The binder covers a patch on a fungal NAD(P)-binding protein made of a proline-rich loop, two shorter loop segments and the ends of neighbouring helices. It is an antibody Fv, numbered sequentially along each chain.

Target sequence: MASSIPVILCGRTEGIGAGVIEALKPEIEVIHFILTPEAGKNQIPALLKGDKNVLSDSGLGSKNYERTAEALLLGAGYSEEEIEEMREASKEVKGVPWLRPDTEKPAPPLGPEYGKALVARIKETMNGLAEKGEMGQDAVVWY

Starting design: VH: QVQLVQSGAEVKKPGASVKVSCKAFGYTFTRSALHWVRQAPGQGLEWVGWILPKNGYINYAQKFQGRVTMTRDTSISTAYMELSRLRSDDTAVYYCARYDQRIFYLEIWGQGTMVTVSS VL: DIQMTQSPSSVSASVGDRVTIACRASESVDSVLNWYQQRPGKAPQLLIYAADKLQSGVPSRFSGSGSGTDFTLTINSLQPEDFATYYCQQTLYVPSTFGGGTKLEIK

In silico complex, binder last:
């Protein structure tokens, strides 16, 4: 089996999420998709602890729960308060990087081209973390 | 602080062209797409298209394809919308609006430019 | 193209009333649905984004709900300044599209 990086993807739009998941292959496997901050507060800590019985609110993701996520990938559409609440709920779990989009960078409006731009930026950032040996950190990383 | 300031009202004859400007203040012009939206008198809002100022990429509503051109000059933080072969039903207020990519809405709107097309 | 259908096209109400405005998308737009208020002679202003989130500075008497194709803007306890036209907009798909508007008039 090719060595992919298992991740959790948080996004406000399943349509774009599905395209992003497909475009991230084969380098990155999205095992679980989260829409809402409320789901994130409950599901992220459980997934990071290796809980294999977490129920998903989405049909997206491989649902390969024999793997434990090595990063969280977040789209836009979450407030700073929502991000902080999700991170606070996971503060007792051993950390992984939380990749957030740098909205200071130009991007096309929401749609297929937006998804392509995000995938390119995510892959570049993940490669940088791997090269620096920083995949085990508990920090927000901006892509 | 953040604002979009548009050029003044225009009166045109059918068949002419109009070019409306939208100057950005208080933010990095190249970071956000600008949308153009029009509103005929007494009518609703109609999306015309968007431009991404960094690279000039555009997307136009099909209705305007072939008649609208959106450009920008990044050295003066100004976007332009030109509409050619004007008709009386192009009479409208034309707005530019900044797209917020964090949460997908048109956050900041210009004051609008009235374009009147009459014979 | 995604068609956005608003209803009613106009509504007459009194200060203190509760008003509900509906917006229907011809296909799912997930939660990428915004509500704007437009006073006569002014540019639209954002009220609600992501279907149910209040823009900063918007009074709590405004609320939004829905996902997929059916969305609602509710104004509780109308105030004199709320008499305006309201538009929904989807920004998930290109072309972005607006509803036809709902004019809220004083009774």
């Amino acid at each position: 089996m090719a060595s992919s990086i298992p991740v959790i993807l948080c996004g406000r739009t399943e349509g774009i999420g599905a395209g992003v998941i497909e475009a991230l292959k084969p380098e990155i496997e999205v095992i679980h998709f989260i829409l809402t901050p409320e789901a994130g507060k409950n599901q992220i800590p459980a997934l990071l602890k290796g809980d294999k019985n977490v129920l998903s609110d989405s049909g997206l993701g491989s649902k390969n729960y024999e793997r434990t996520a090595e990063a969280l990938l977040l789209g836009a559409g979450y407030s700073e308060e929502e991000i902080e609440e999700m991170r606070e709920a996971s503060k007792e779990v051993k950390g992984v990087p939380w990749l957030r989009p740098d909205t200071e960078k130009p991007a096309p409006p929401l749609g297929p081209e937006y998804g392509k731009a995000l995938v390119a930026r995510i892959k570049e950032t993940m490669n940088g973390l791997a090269e620096k040996g920083e995949m085990g950190q508990d920090a927000v990383v901006w892509y | 602080q953040v604002q979009l300031v548009q050029s003044g009202a225009e009166v045109k004859k059918p068949g002419a062209s109009v070019k409306v400007s939208c100057k950005a203040f208080g933010y990095t012009f190249t970071r956000s797409a600008l949308h153009w939206v029009r509103q005929a008198p007494g009518q609703g809002l109609e999306w015309v298209g968007w431009i991404l100022p960094k690279n000039g990429y555009i997307n136009y509503a099909q209705k305007f394809q072939g008649r609208v051109t959106m450009t920008r000059d990044t050295s003066i933080s100004t976007a332009y919308m030109e509409l050619s072969r004007l008709r009386s039903d192009d009479t409208a207020v034309y707005y530019c609006a900044r797209y917020d990519q964090r949460i997908f809405y048109l956050e900041i709107w210009g004051q609008g430019t009235m374009v009147t097309v009459s014979s | 193209d995604i068609q956005m259908t608003q209803s009613p096209s106009s509504v007459s109400a009194s200060v203190g009333d509760r008003v509900t405005i509906a917006c229907r998308a011809s296909e799912s737009v997930d939660s990428v649905l915004n509500w704007y208020q437009q006073r006569p002679g002014k540019a639209p202003q954002l009220l609600i984004y992501a279907a149910d989130k209040l823009q900063s500075g918007v009074p709590s008497r405004f609320s939004g709900s829905g996902s997929g194709t059916d969305f609602t803007l509710t104004i509780n306890s109308l105030q004199p300044e709320d008499f305006a036209t309201y538009y929904c907009q989807q920004t998930l798909y290109v072309p972005s599209t607006f509803g036809g508007g709902t004019k809220l008039e004083i009774k």

At the start, the heavy-chain CDRs lie along the target loop from T103 to L110 and also reach target A76 and G77. The light chain meets the target mainly around T13 and L110. Each candidate is compared with the baseline, meaning the best design so far. All structures and binding verdicts here are computed predictions, not measurements.

## Heavy-chain R102M

Q: Following R102M, how does the candidate's binding compare with the baseline's?

A: It is predicted to bind worse. In CDR-H3, the arginine rests against target T103 and shares a backbone-to-backbone hydrogen bond with target G77. The methionine candidate cannot be placed reliably on the target. Since methionine offers the same backbone groups, the loss probably traces to the side chain. Arginine stays.

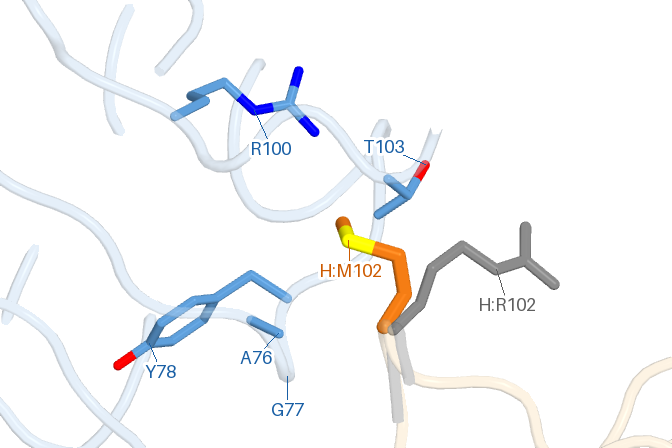
Heavy-chain R102M near target G77 and T103, with the old side chain gray, the new one orange and target residues blue. Only one of the repeated predictions is pictured each time, with dashes for its possible hydrogen bonds; the discussion ignores those that don't recur across predictions.

## Light-chain D30E

Q: Is binding impaired by D30E?

A: Not at all; it is predicted to improve. The CDR-L1 aspartate touches target T13 and hydrogen-bonds to the backbone of target E14. Glutamate keeps these contacts, adds packing against E14 and bonds to the backbone of target G15. Its extra carbon plausibly brings the carboxylate closer to the start of a helix, where free backbone NH groups welcome negative charge. D30E joins the baseline.

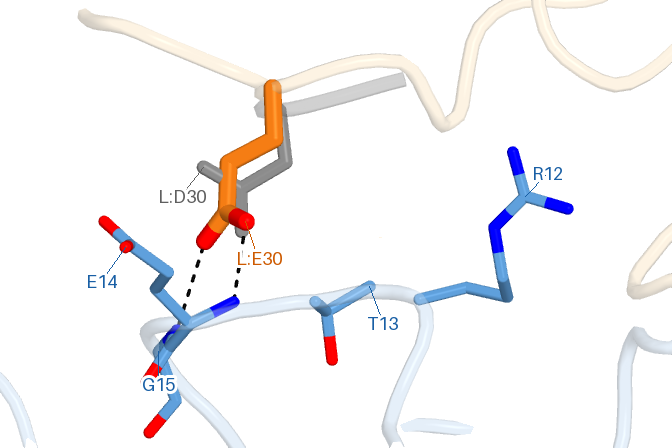
Light-chain D30E beside target T13, E14 and G15.

## Heavy-chain F104L

Q: How does F104L affect the thermodynamic favourability of binding?

A: It drops sharply in the prediction. This CDR-H3 phenylalanine lies against target A76, G77 and L110, spanning two loops. With leucine, no dependable binding arrangement emerges. Leucine is also hydrophobic, so the ring's size or flat shape may be what matters. Phenylalanine is retained.

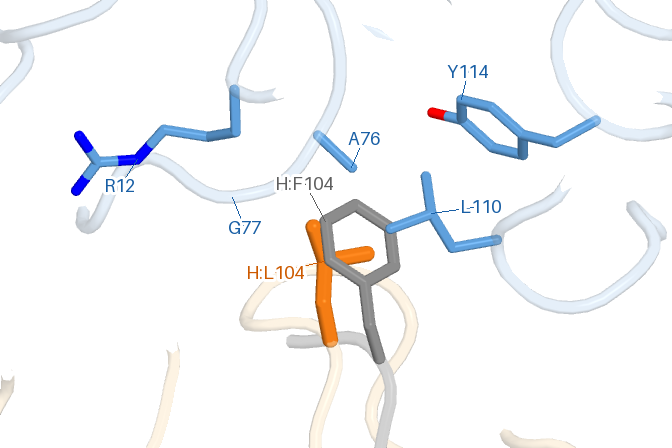
Heavy-chain F104L among target A76, G77 and L110.

## Heavy-chain Q101W

Q: Would Q101W make the binder better?

A: Probably not; predicted binding is far worse. The CDR-H3 glutamine contacts target T103 and hydrogen-bonds to the backbone of target K105. The tryptophan candidate's position on the target is uncertain, but a bulky ring probably cannot reproduce the fit and bonding of a slim amide. The change is dropped.

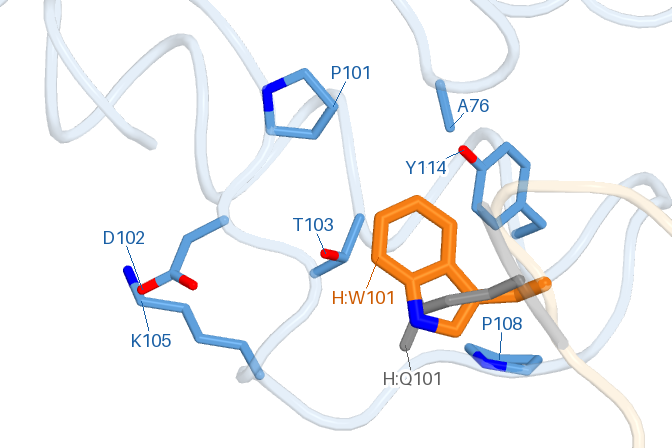
Heavy-chain Q101W, laid onto the earlier design's pose, near target T103 and K105.

## Heavy-chain K54M

Q: Is the K54M candidate worth synthesizing if my goal is tighter binding?

A: Probably not; predicted binding looks unchanged. The CDR-H2 lysine leans on target P106, and methionine does the same. Both offer a flexible chain to the proline ring, which suggests that the positive charge contributes little. The baseline stands.

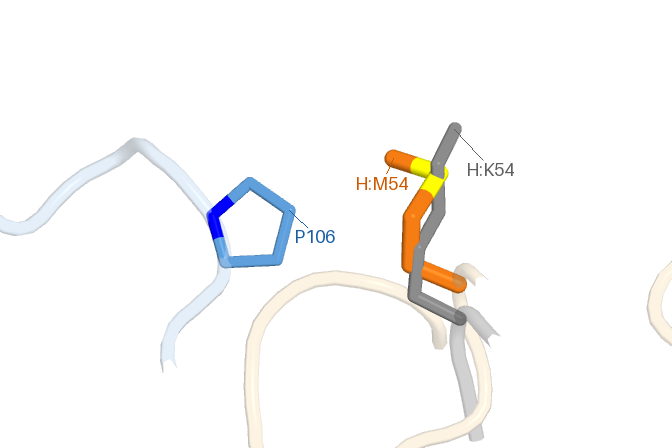
Heavy-chain K54M beside target P106.

## Heavy-chain K54Y

Q: With K54Y, how does binding compare with the baseline?

A: The candidate is predicted to bind better. Tyrosine contacts target P106, just as lysine and methionine do, so the gain may lie in the quality of that contact. Aromatic faces pair well with proline rings, and a stiffer side chain gives up less freedom on binding. K54Y is carried forward.

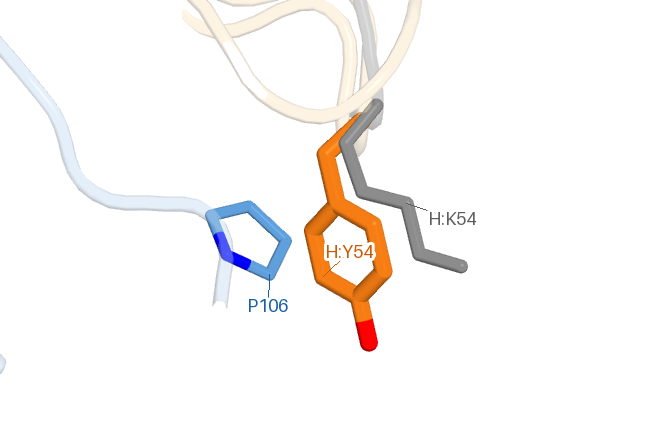
Heavy-chain K54Y beside target P106.

## Heavy-chain Y57M

Q: Does Y57M impair binding?

A: No, modelled binding is enhanced. This CDR-H2 tyrosine has no consistent contact with the target, whereas methionine settles against target P108 and E113. Its flexible chain presumably bends toward a surface that the rigid ring misses. Y57M enters the baseline.

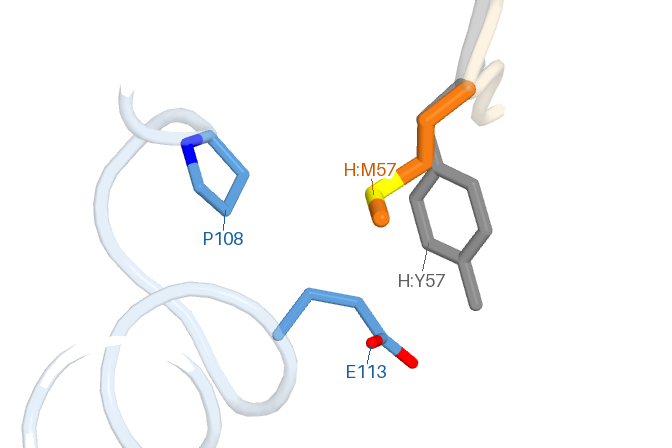
Heavy-chain Y57M near target P108 and E113.

## Heavy-chain F104W

Q: What does F104W do to the thermodynamic favourability of binding?

A: It is predicted to be essentially unaffected. In the current baseline, phenylalanine's steady partner is target L110. Tryptophan keeps that contact and also reaches target R12, T13, A76 and G77. A larger aromatic ring evidently fits, but touching more residues brings no clear gain. Phenylalanine stays.

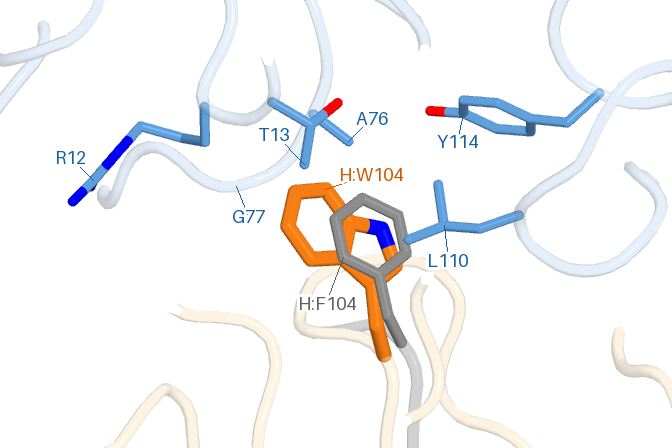
Heavy-chain F104W among target R12, T13, A76, G77 and L110.

## Heavy-chain W50V

Q: Would W50V improve the binder?

A: Probably not; computed binding is far worse. The CDR-H2 tryptophan lies against target P108 and P109, and the valine candidate finds no convincing placement. A small, branched side chain probably cannot replace the broad platform beneath these consecutive prolines. Tryptophan is kept.

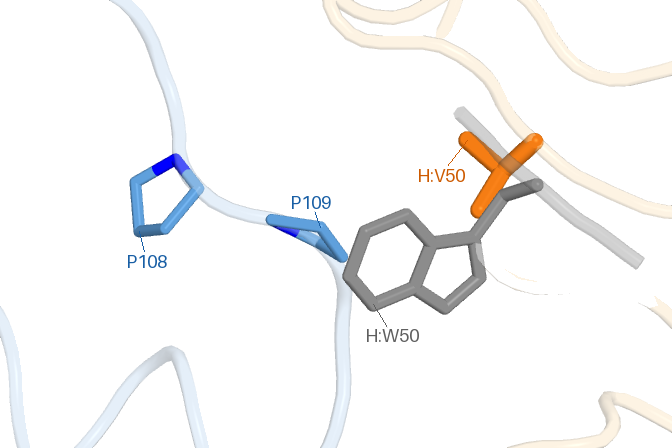
Heavy-chain W50V beside target P108 and P109.

## Heavy-chain Y105A

Q: If I want tighter binding, is the Y105A candidate worth making?

A: Yes, likely so; it is predicted to bind better. Neither tyrosine nor alanine at this CDR-H3 position makes lasting contact with the target. Elsewhere, heavy-chain R31 gains a hydrogen bond to the backbone of target E104, while light-chain K53 comes close to target R12, a normally unfavourable pairing of positive charges. These contacts do not clearly explain the gain, though removing the ring may let the loop settle differently. Y105A is adopted.

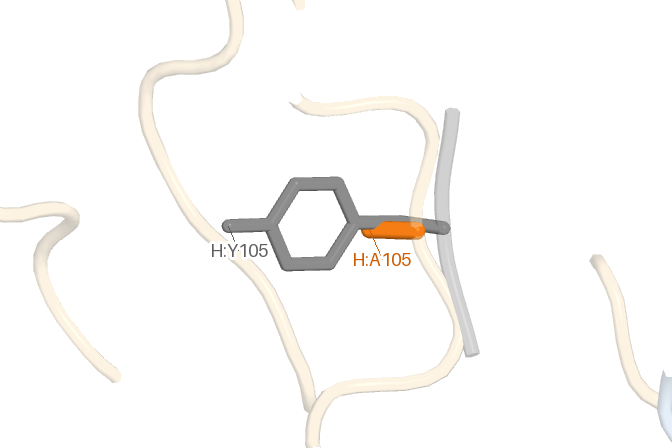
Heavy-chain Y105A, with no target residue close enough to be drawn.

## Heavy-chain F104M

Q: Following F104M, how does the candidate compare with the baseline?

A: It is expected to bind worse. Phenylalanine now touches target A76 and L110, while methionine keeps only L110. Heavy-chain Q101 also loses its hydrogen bond to the backbone of target T103. Together with the leucine and tryptophan results, this suggests that the site prefers an aromatic ring over other hydrophobic shapes. The change is set aside.

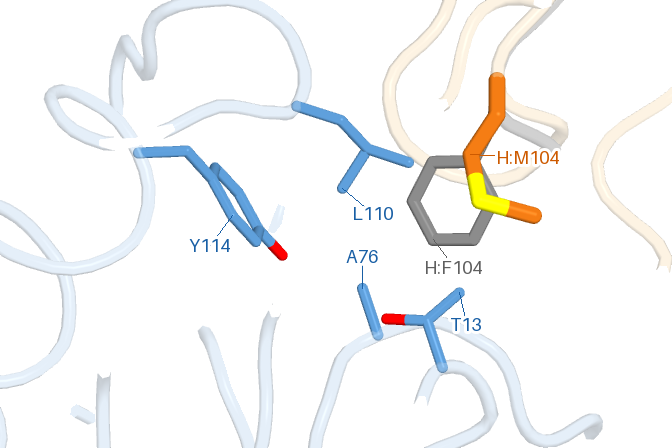
Heavy-chain F104M near target A76 and L110.

## Heavy-chain R31K

Q: Is binding impaired by R31K?

A: No, it is preserved in the prediction. The CDR-H1 arginine packs against target E104, forms a salt bridge with it and hydrogen-bonds to its backbone. Lysine loses the backbone bond, keeps the rest and adds contact with target P106. Either positive side chain seems to serve, and the baseline keeps arginine.

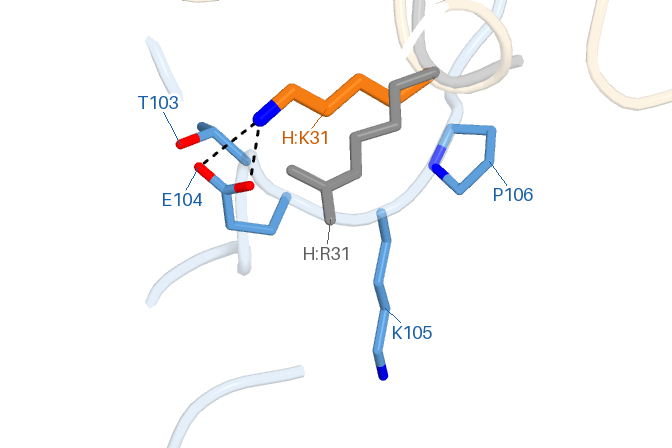
Heavy-chain R31K beside target E104 and P106.

## Light-chain V32T

Q: How is the thermodynamic favourability of binding affected by V32T?

A: It is computed to stay about the same. The CDR-L1 valine only grazes target T13 and L110, as does the similarly shaped threonine. With so little contact, exchanging a methyl group for a hydroxyl probably matters little. Valine remains.

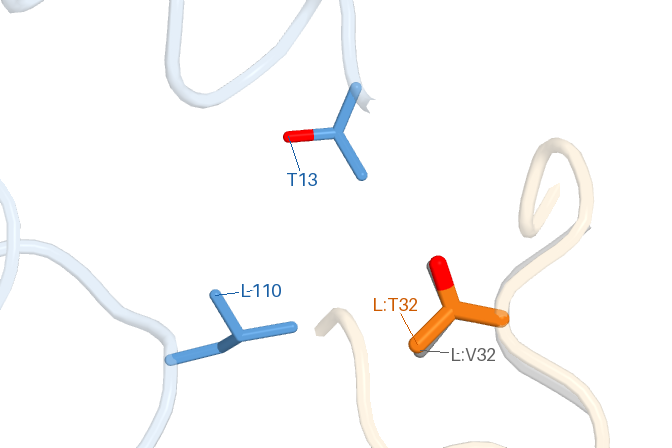
Light-chain V32T near target T13 and L110.

## Light-chain E30I

Q: Would E30I make the binder better?

A: Probably not; it is predicted to bind far worse. Glutamate lies against target T13 and E14 and bonds to the backbone of E14 and G15. Isoleucine loses all of this and merely brushes target R12. Light-chain K53 is also no longer close to that positive residue, but any relief is apparently outweighed. Isoleucine's side chain cannot accept hydrogen bonds, which would explain why it suits this helix end poorly. Glutamate stays.

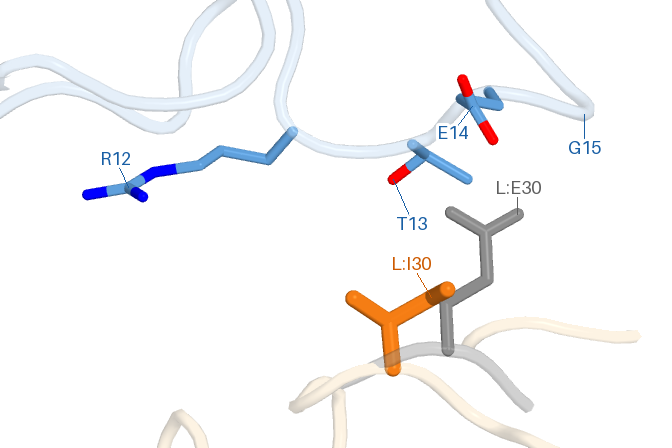
Light-chain E30I beside target R12, T13, E14 and G15.

## Heavy-chain Y99H

Q: Is the Y99H candidate worth synthesizing for tighter binding?

A: Probably not; modelled binding looks unchanged. The CDR-H3 tyrosine rests on target P109 and hydrogen-bonds to the backbone of target L110. Histidine keeps the proline contact but loses the bond, while heavy-chain F104 gains contact with target Y114. The bond may be worth little, or the new contact may offset its loss. Tyrosine is retained.

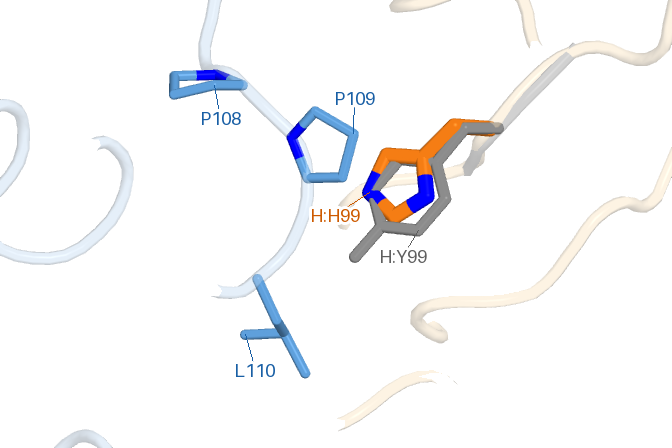
Heavy-chain Y99H near target P109 and L110.

## The overall best design

The best design carries heavy-chain K54Y/Y57M/Y105A and light-chain D30E. It is predicted to bind far better than the start, with a confidently modelled interface.

Final sequence: VH: QVQLVQSGAEVKKPGASVKVSCKAFGYTFTRSALHWVRQAPGQGLEWVGWILPYNGMINYAQKFQGRVTMTRDTSISTAYMELSRLRSDDTAVYYCARYDQRIFALEIWGQGTMVTVSS VL: DIQMTQSPSSVSASVGDRVTIACRASESVESVLNWYQQRPGKAPQLLIYAADKLQSGVPSRFSGSGSGTDFTLTINSLQPEDFATYYCQQTLYVPSTFGGGTKLEIK

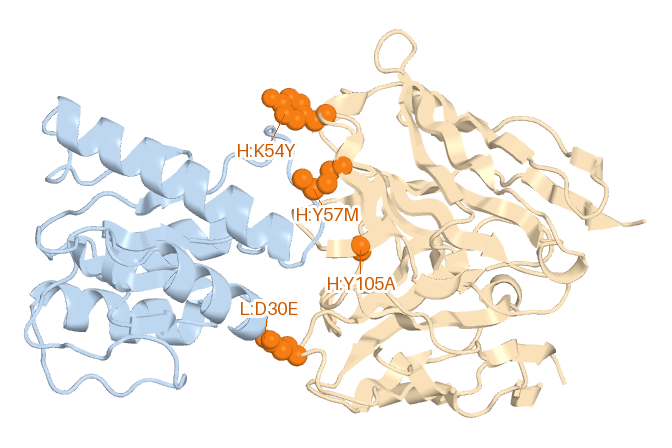
The final complex, with the target pale blue, the binder pale orange and side chains that differ from the start as orange spheres.

## What this target wants from a binder

Along the target's proline-rich loop, the predictions favour aromatic rings: tryptophan at heavy-chain 50 against P108 and P109, and tyrosine at heavy-chain 54 against P106. Heavy-chain 104, beside target L110, also does best with a ring, either phenylalanine or tryptophan. Methionine is preferred over tyrosine at heavy-chain 57, as is alanine at heavy-chain 105, though the reason for the latter is unclear.

For polar contacts, the predictions favour glutamate at light-chain 30 and glutamine at heavy-chain 101, both bonding to target backbone, along with arginine at heavy-chain 102. They tolerate lysine at heavy-chain 31, histidine at heavy-chain 99 and threonine at light-chain 32.

The changes to avoid, judging by predicted binding, are valine at heavy-chain 50, tryptophan at heavy-chain 101, leucine at heavy-chain 104 and isoleucine at light-chain 30, with smaller penalties for methionine at heavy-chain 102 or 104.